Antibody Fv design against a DnaA C-terminal domain

One helical arginine stands out at this site, salt-bridged by aspartates from both chains of the starting antibody Fv. It belongs to the target, a bacterial protein containing a chromosomal replication initiator DnaA C-terminal domain. Nothing here is measured: structures and outcomes alike are computed predictions.

Target: MPDIFHAVDSVFGNDPTLARVLKIYLCRQHTVEKLKVIGTNFGISASAVSHACKRVTDRIRINSKLRKKIEKINKKLNRSRSKT

Starting design: VH: QVQLLESGGKLVKPGGSLRLSCAASGFTFGDPLEIWIRQAPGKGLEWISYITGGTDFTIYADSLMGRFTISRDNAKNSLYLQMNSLRTEDTAVYYCARFGSVSNDPYGDYFAITHWGQGTLVTVSS VL: DIVMTQSPLSLPVTPGEPASISCRSSQSLLNEFGDISLEWYLQKPGQSPQLLIYLASKRFSGVPDRFSGSGSGTDFTLKISRVEAEDAGVYYCMQTNDAPFTFGGGTKVEIK

Computed backbone of the complex, before any changes:
Amino acid sequence: MPDIFHAVDSVFGNDPTLARVLKIYLCRQHTVEKLKVIGTNFGISASAVSHACKRVTDRIRINSKLRKKIEKINKKLNRSRSKT
Amino acid sequence: QVQLLESGGKLVKPGGSLRLSCAASGFTFGDPLEIWIRQAPGKGLEWISYITGGTDFTIYADSLMGRFTISRDNAKNSLYLQMNSLRTEDTAVYYCARFGSVSNDPYGDYFAITHWGQGTLVTVSS
Amino acid sequence: DIVMTQSPLSLPVTPGEPASISCRSSQSLLNEFGDISLEWYLQKPGQSPQLLIYLASKRFSGVPDRFSGSGSGTDFTLKISRVEAEDAGVYYCMQTNDAPFTFGGGTKVEIK
Repeated sequence: MPDIFHAVDSVFGNDPTLARVLKIYLCRQHTVEKLKVIGTNFGISASAVSHACKRVTDRIRINSKLRKKIEKINKKLNRSRSKT
Repeated sequence: QVQLLESGGKLVKPGGSLRLSCAASGFTFGDPLEIWIRQAPGKGLEWISYITGGTDFTIYADSLMGRFTISRDNAKNSLYLQMNSLRTEDTAVYYCARFGSVSNDPYGDYFAITHWGQGTLVTVSS
Repeated sequence: DIVMTQSPLSLPVTPGEPASISCRSSQSLLNEFGDISLEWYLQKPGQSPQLLIYLASKRFSGVPDRFSGSGSGTDFTLKISRVEAEDAGVYYCMQTNDAPFTFGGGTKVEIK
């Protein structure tokens, strides 16, 4: 998870509220961890993790700027995690 | 109860250095970030810096131009501001602040400065 | 940096009368999620600031309903429907949409 958090902050560190919800979402996308485990990193419930992921999924459908920035992060994470 | 207590403010000569401390009780720092804010005598509020939990990502106001460094010690639950090359215009009350979840948000989606310390006075004078 | 401009600088108010404070941002405070990261804080004489409004229009816990926030985009307003003596102090708007975070210059509300 730390590599995910650093990658998000490199793009969204100026908007820490947005960065937080994207960290939750990308942990769901790039790890095998259960929602409850992801939630412990943020002091939130599994249902709050699911809510955060739904917020991001719904928003990237209609906001191309956000979607493109997330794809940039995905490319960084896919390269870094594929080496392991 | 949540409390923030700043310390370390004193009289310092121009060009000097000073480290401010902020101790937290009733909560743990790092969710999602902590802030330093200052207020010169008779003036408005000025944001200085924040540091994020977990990643220690930092951002500073442009006016500081690298003279200040924010840090956190998780073991002591303490926030610091290292101030170097102090100038008379740095004279202010310095506040430690919690940028935390608002209490009526059931999912923890929204944040604001929910708690402020009492402030510590830094005077920069020859 | 996003510049926050408040008006008026000083606002003398008769007790029981309404008050209105303006805050304008140099760019839209609407983030990629459609949220508006604009807050209002009150600093009473001799005290640290306290949160009144978040998300431009949501009252923080314990804040009386005579306080209301409104606006979108770049223009924001804080209203006090009936000013009380305890409302005296300096009101600040703050954007937390994009760091560096910035405050407005403040509006001093005085009870006449």

Numbering is sequential along each chain. Binder residues are labelled heavy-chain or light-chain, and all others are the target's. Each candidate is built on, and compared with, the incumbent, the best design so far.

Candidate 1. Heavy-chain tyrosine 107, against Ala48 and His51, goes to glutamine. Light-chain phenylalanine 33, in a patch formed by Leu18, Val21, Arg55, Val56, Arg59 and Leu66, goes to tryptophan. The predicted interaction is weakened, and the incumbent stays. The glutamine keeps only His51, while the tryptophan gains a backbone hydrogen bond to Arg59 but loses Leu66. Lost packing at either position could be responsible.

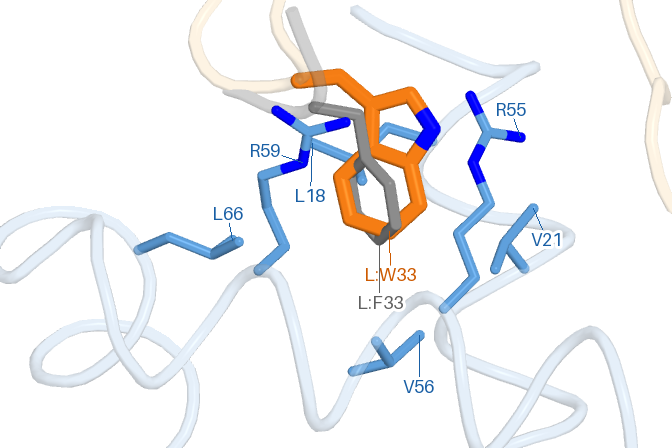
Light-chain phenylalanine 33 to tryptophan beside Leu18, Val21, Val56 and Leu66, with the old side chain gray, the new one orange and target residues blue. The close-ups each come from a single predicted structure, whose polar contacts are dashed; some don't hold up in repeat predictions, and the text doesn't count them.

Candidate 2. Heavy-chain glycine 30, without steady contact, goes to isoleucine. Light-chain glutamate 32, which touches Leu18 and Leu66 and pairs with Lys69 but lies near Asp15, goes to leucine. This is probably a stronger binder, by prediction, and becomes the incumbent. The isoleucine packs on Asn41 and bonds to it backbone to backbone; the leucine lies against Lys65, Leu66 and Lys69. Relieving repulsion from Asp15 may outweigh the lost salt bridge, though neither substitution is isolated.

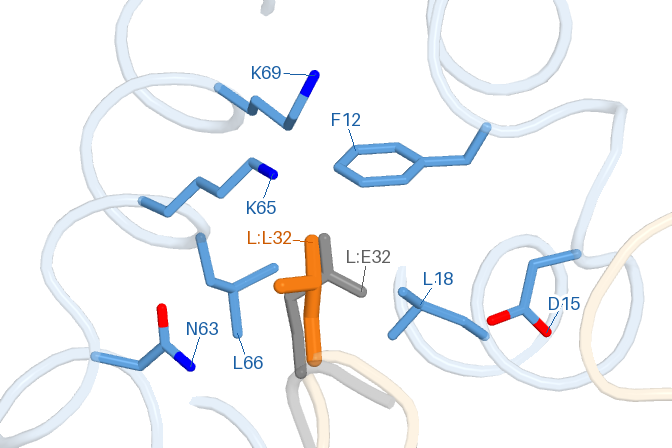
Light-chain glutamate 32 to leucine, with Asp15, Lys65, Leu66 and Lys69.

Candidate 3. Heavy-chain phenylalanine 29, resting on Phe42 and Gly43, goes to tyrosine. Modelled association is favored over the incumbent, and the substitution is kept. The ring holds the same partners, while heavy-chain Phe99 reaches Thr17 and heavy-chain Asp105 hydrogen-bonds to Ser45 and Ser47. The hydroxyl shows no bond of its own, so the benefit may be indirect.

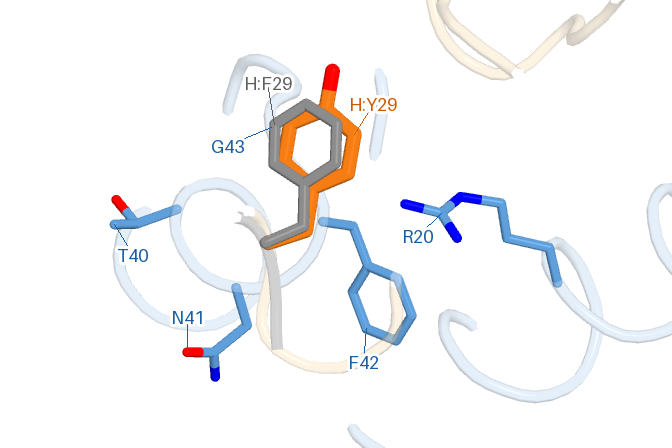
Heavy-chain phenylalanine 29 to tyrosine, with Asn41, Phe42 and Gly43.

Candidate 4. Heavy-chain aspartate 109, bonded to His51 and salt-bridged to Arg55, goes to tyrosine. Light-chain aspartate 98, grazing Asn14, goes to glutamine. Predicted affinity would seem to stay where it was, so neither is kept. The tyrosine retains a His51 hydrogen bond and adds Ala48 packing, and heavy-chain Tyr110 bonds to Arg55, perhaps replacing the salt bridge. The glutamine remains peripheral.

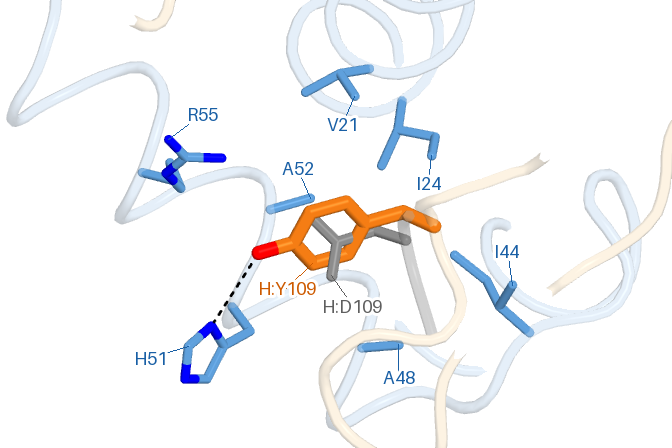
Heavy-chain aspartate 109 to tyrosine, with Ala48, His51, Ala52 and Arg55.

Candidate 5. Heavy-chain tyrosine 50, which covers Pro16 and hydrogen-bonds to the Gly13 backbone, goes to tryptophan. Heavy-chain phenylalanine 99, on Thr17, goes to asparagine. The modelled complex seems more loosely bound, and both are dropped. The tryptophan touches Asn14 and Pro16 without the hydrogen bond, and the asparagine leaves Thr17. Extra bulk at one position or a missing ring at the other may be the cost.

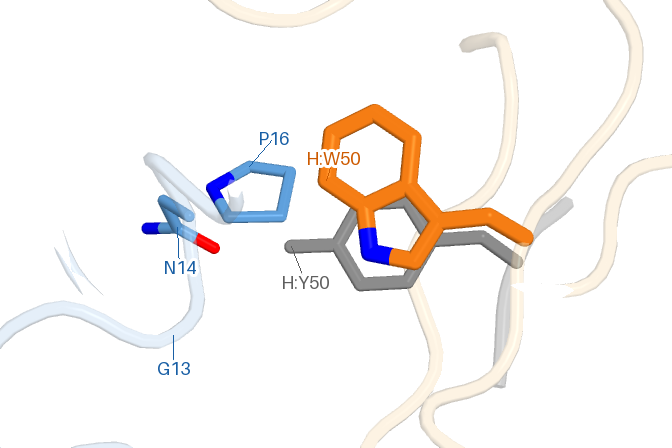
Heavy-chain tyrosine 50 to tryptophan, with Gly13, Asn14 and Pro16.

Candidate 6. Heavy-chain threonine 52, grazing Asp9 and Lys23, goes to isoleucine, and light-chain phenylalanine 33, in the Leu18 patch, to leucine. Two residues without steady contact also change: heavy-chain serine 103 to aspartate and light-chain serine 37 to isoleucine. The set is predicted to be favorable for binding and becomes the incumbent. Heavy-chain Ile52 packs on Asp9, light-chain Ile37 brushes Thr17, and the aspartate stays clear. The leucine holds Leu18, Val21, Val56 and Arg59, and neighboring light-chain Leu32 now reaches Leu18. A smaller side chain may let this loop settle, but credit cannot be assigned.

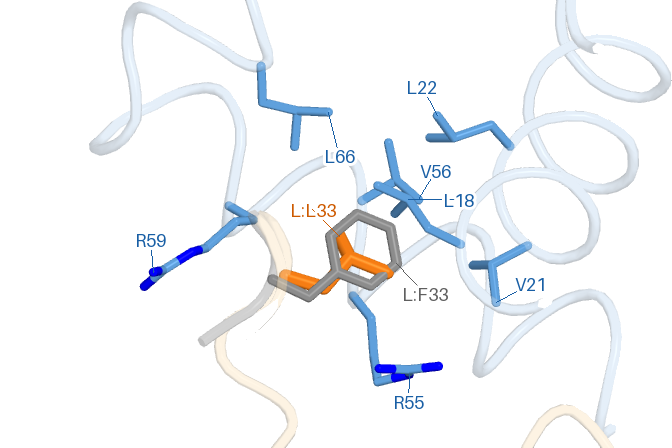
Light-chain phenylalanine 33 to leucine, with Leu18, Val21, Val56 and Arg59.

Candidate 7. Heavy-chain tyrosine 29 (on Phe42 and Gly43) goes to serine, and heavy-chain phenylalanine 111 (on Thr17 and Arg20) to glutamine. Light-chain leucine 33 (in the Leu18 patch) goes to tyrosine, and light-chain phenylalanine 101 (on Pro16) to valine. The computed interaction is greatly weakened, and the incumbent stands. The serine only grazes Asn41, the glutamine loses Thr17, the valine loses Pro16, and the new tyrosine trades Arg59 for Arg55. Stripping several packed rings at once is a likely cause.

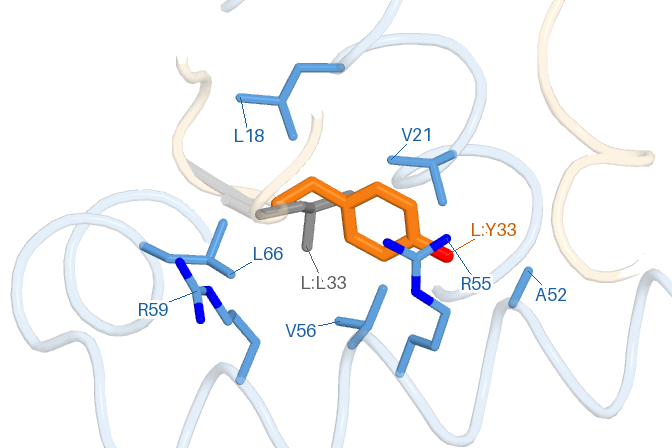
Light-chain leucine 33 to tyrosine, with Leu18, Val21, Arg55 and Val56.

Candidate 8. Heavy-chain tyrosine 29, on Phe42 and Gly43, goes to arginine, and heavy-chain glycine 108, skimming Ile44 and Ala48, to aspartate. This is expected to be a weaker binder and is set aside. The arginine gives up the ring's packing and puts positive charge near Arg20, plausibly a double penalty. The aspartate only skims His51.

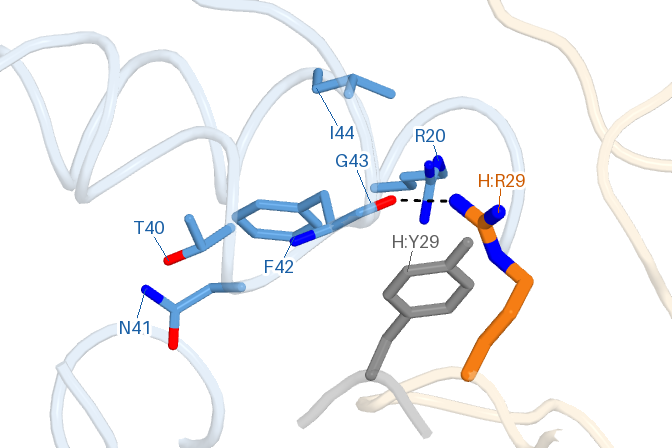
Heavy-chain tyrosine 29 to arginine, with Arg20, Phe42 and Gly43.

Candidate 9. Heavy-chain isoleucine 30, on Phe5 and Asn41, reverts to glycine, and heavy-chain isoleucine 52, on Asp9, to threonine. Predicted association is on par with the incumbent, which stays. Both positions loosen their contact, but heavy-chain Asp31 takes over the backbone bond to Asn41. This suggests that the gains in candidates 2 and 6 owe more to their other substitutions.

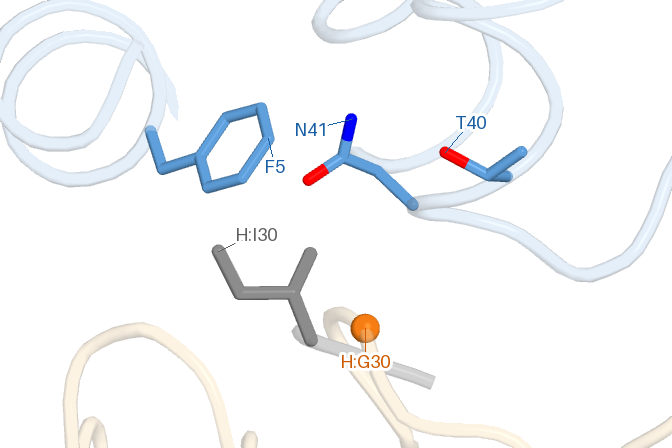
Heavy-chain isoleucine 30 to glycine, with Phe5, Thr40 and Asn41.

Candidate 10. Heavy-chain isoleucine 59 (on Asn14) goes to phenylalanine, and heavy-chain tyrosine 107 (on His51) to isoleucine. Light-chain isoleucine 37 (brushing Thr17) goes to leucine, and light-chain aspartate 98 (near Asp15) to tyrosine. Computed affinity appears lower, and none is kept. The heavy-chain replacements keep their partners, the leucine packs on Thr17, and the new tyrosine on Asn14. Heavy-chain Phe99 loses Thr17, but the contacts do not clearly explain the decline.

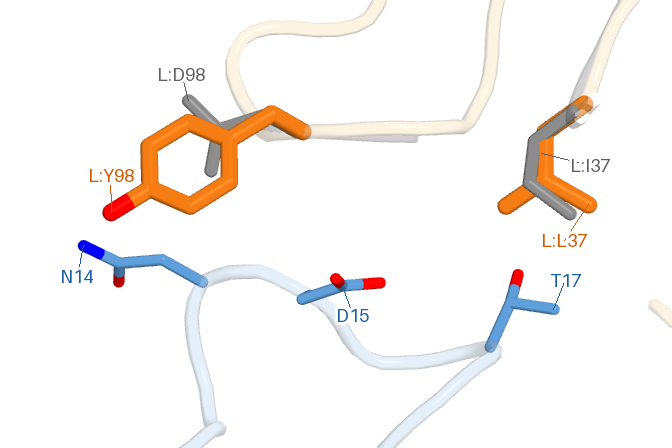
Light-chain aspartate 98 to tyrosine and isoleucine 37 to leucine, with Asn14, Asp15 and Thr17.

Candidate 11. Heavy-chain tyrosine 29 (on Phe42 and Gly43) goes to tryptophan, heavy-chain tyrosine 50 (on Gly13 and Pro16) to isoleucine, and heavy-chain tyrosine 110 (on His51 and Arg55) to aspartate. Light-chain leucine 33 (in the Leu18 patch) goes to tryptophan. The predicted complex seems far more loosely bound and is discarded. The binder adopts a different pose: the isoleucine meets Ile62, the light-chain tryptophan meets Ile60, and the other replacements make no steady contact. Too many anchors may have changed together.

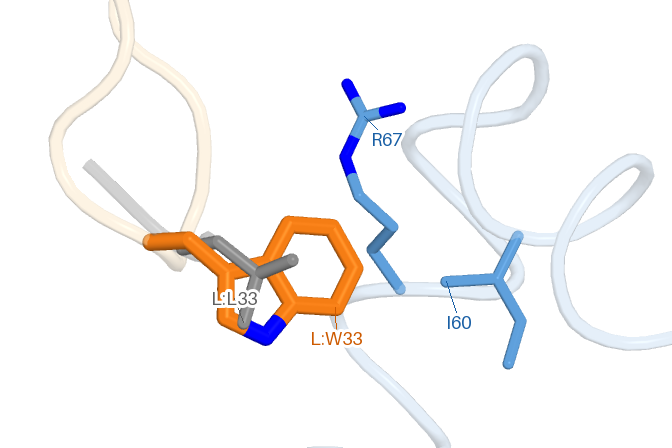
Light-chain leucine 33 to tryptophan, with Ile60 and Arg67, the old binder laid onto the new pose.

Candidate 12. Heavy-chain tyrosine 50, on Gly13 and Pro16, goes to phenylalanine, and light-chain asparagine 97, grazing Asn14 and Asp15, to glutamine. The pair is neutral for predicted binding and is not kept. The ring still covers Pro16 but cannot bond to Gly13, while the glutamine hydrogen-bonds to Asp15. Either the hydroxyl is dispensable or the new bond compensates.

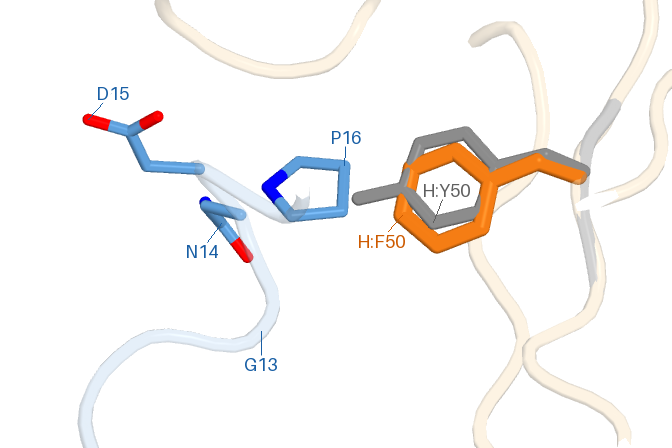
Heavy-chain tyrosine 50 to phenylalanine, with Gly13, Asp15 and Pro16.

Candidate 13. Light-chain aspartate 98, close to the like-charged Asp15, goes to asparagine. The modelled interaction is preserved, and the incumbent remains. The asparagine only brushes Asn14 and Asp15, so repulsion at this edge probably costs little.

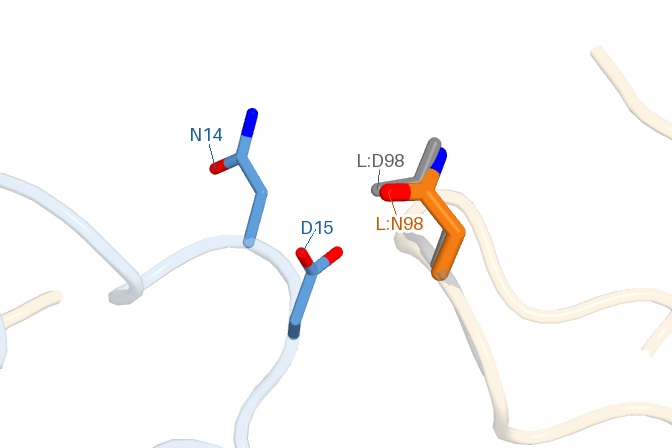
Light-chain aspartate 98 to asparagine, with Asn14 and Asp15.

Candidate 14. Heavy-chain proline 106, on Ser47, goes to leucine, and heavy-chain tyrosine 107, on His51, to arginine. The binder is predicted to be no different in strength, and neither is adopted. The leucine adds packing and a backbone hydrogen bond at His51, possibly offsetting the arginine's unfavorable approach to Arg55.

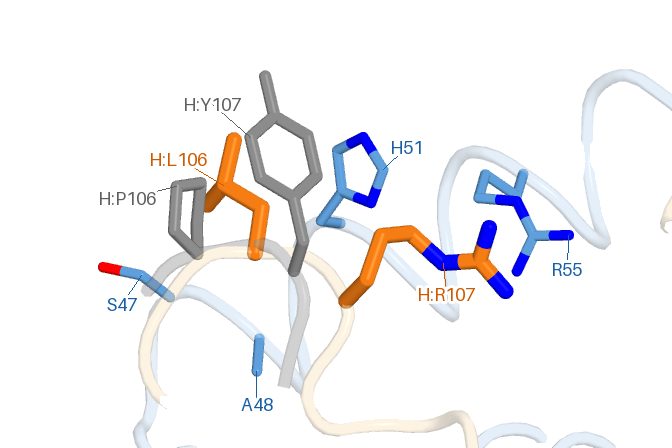
Heavy-chain proline 106 to leucine and tyrosine 107 to arginine, with Ser47, His51 and Arg55.

Candidate 15. Light-chain leucine 33, on Leu18, Val21, Val56 and Arg59, goes to methionine. Computed association is level with the incumbent, which stays. The methionine exchanges Val21 for Arg55 and keeps the rest, suggesting that the patch accepts either flexible hydrophobic side chain.

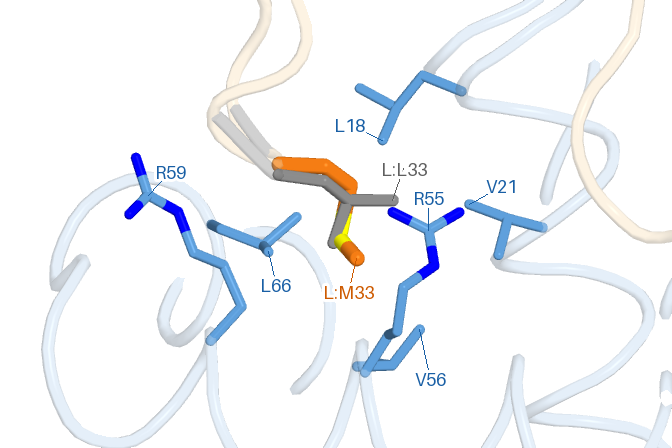
Light-chain leucine 33 to methionine, with Leu18, Val21, Arg55, Val56 and Arg59.

Candidate 16. Light-chain asparagine 31, grazing Leu18, and light-chain leucine 33, in the Leu18 patch, each go to tyrosine. Predicted affinity comes out much lower, and both are dropped. Light-chain Tyr31 packs on Asp15, Thr17 and Leu18 and adds hydrogen bonds, but light-chain Tyr33 keeps only Arg59. The rings may crowd this loop out of the patch, at a cost the new bonds cannot repay.

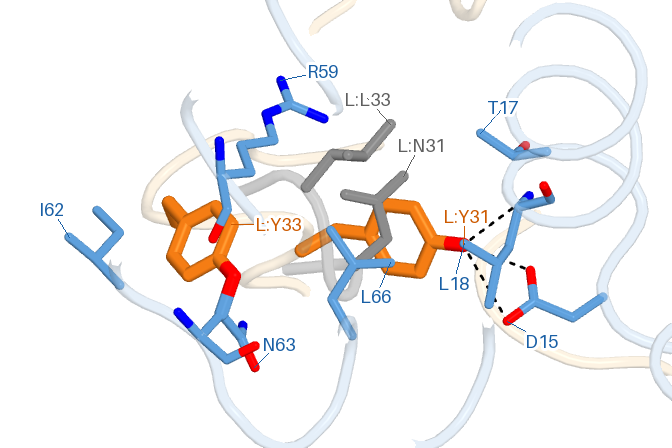
Light-chain leucine 33 and asparagine 31 to tyrosine, with Asp15, Thr17, Leu18 and Arg59, the old binder laid onto the new pose.

The best design is candidate 6, predicted to bind far better than the start, with a confidently modelled interface. It carries heavy-chain Tyr29, Ile30, Ile52 and Asp103, and light-chain Leu32, Leu33 and Ile37.

Final design: VH: QVQLLESGGKLVKPGGSLRLSCAASGFTYIDPLEIWIRQAPGKGLEWISYIIGGTDFTIYADSLMGRFTISRDNAKNSLYLQMNSLRTEDTAVYYCARFGSVDNDPYGDYFAITHWGQGTLVTVSS VL: DIVMTQSPLSLPVTPGEPASISCRSSQSLLNLLGDIILEWYLQKPGQSPQLLIYLASKRFSGVPDRFSGSGSGTDFTLKISRVEAEDAGVYYCMQTNDAPFTFGGGTKVEIK

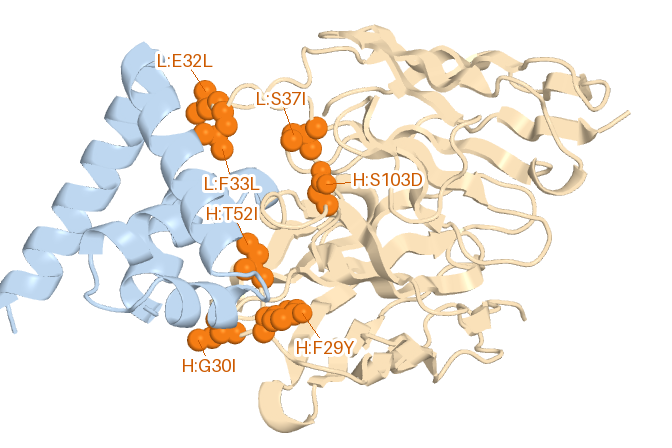
The final complex, with the target pale blue, the binder pale orange and side chains that differ from the start as orange spheres.

The predictions favor leucine or methionine at light-chain 33 for the patch around Leu18 and Val56, with leucine rather than glutamate beside it at light-chain 32. They favor tyrosine at heavy-chain 29 against Phe42 and Gly43, and tyrosine or phenylalanine at heavy-chain 50 over Pro16. The rings at heavy-chain 99, 110 and 111 and light-chain 101 seem worth keeping, although none is tested alone. Arg55 pairs with aspartates at heavy-chain 109 and light-chain 35, and the former appears replaceable by tyrosine. Heavy-chain 30 and 52 and light-chain 98 look more tolerant.

The predictions argue against tyrosine or tryptophan at light-chain 33, positive charge at heavy-chain 29 near Arg20, and removing several packed rings together, though each warning comes from combined substitutions.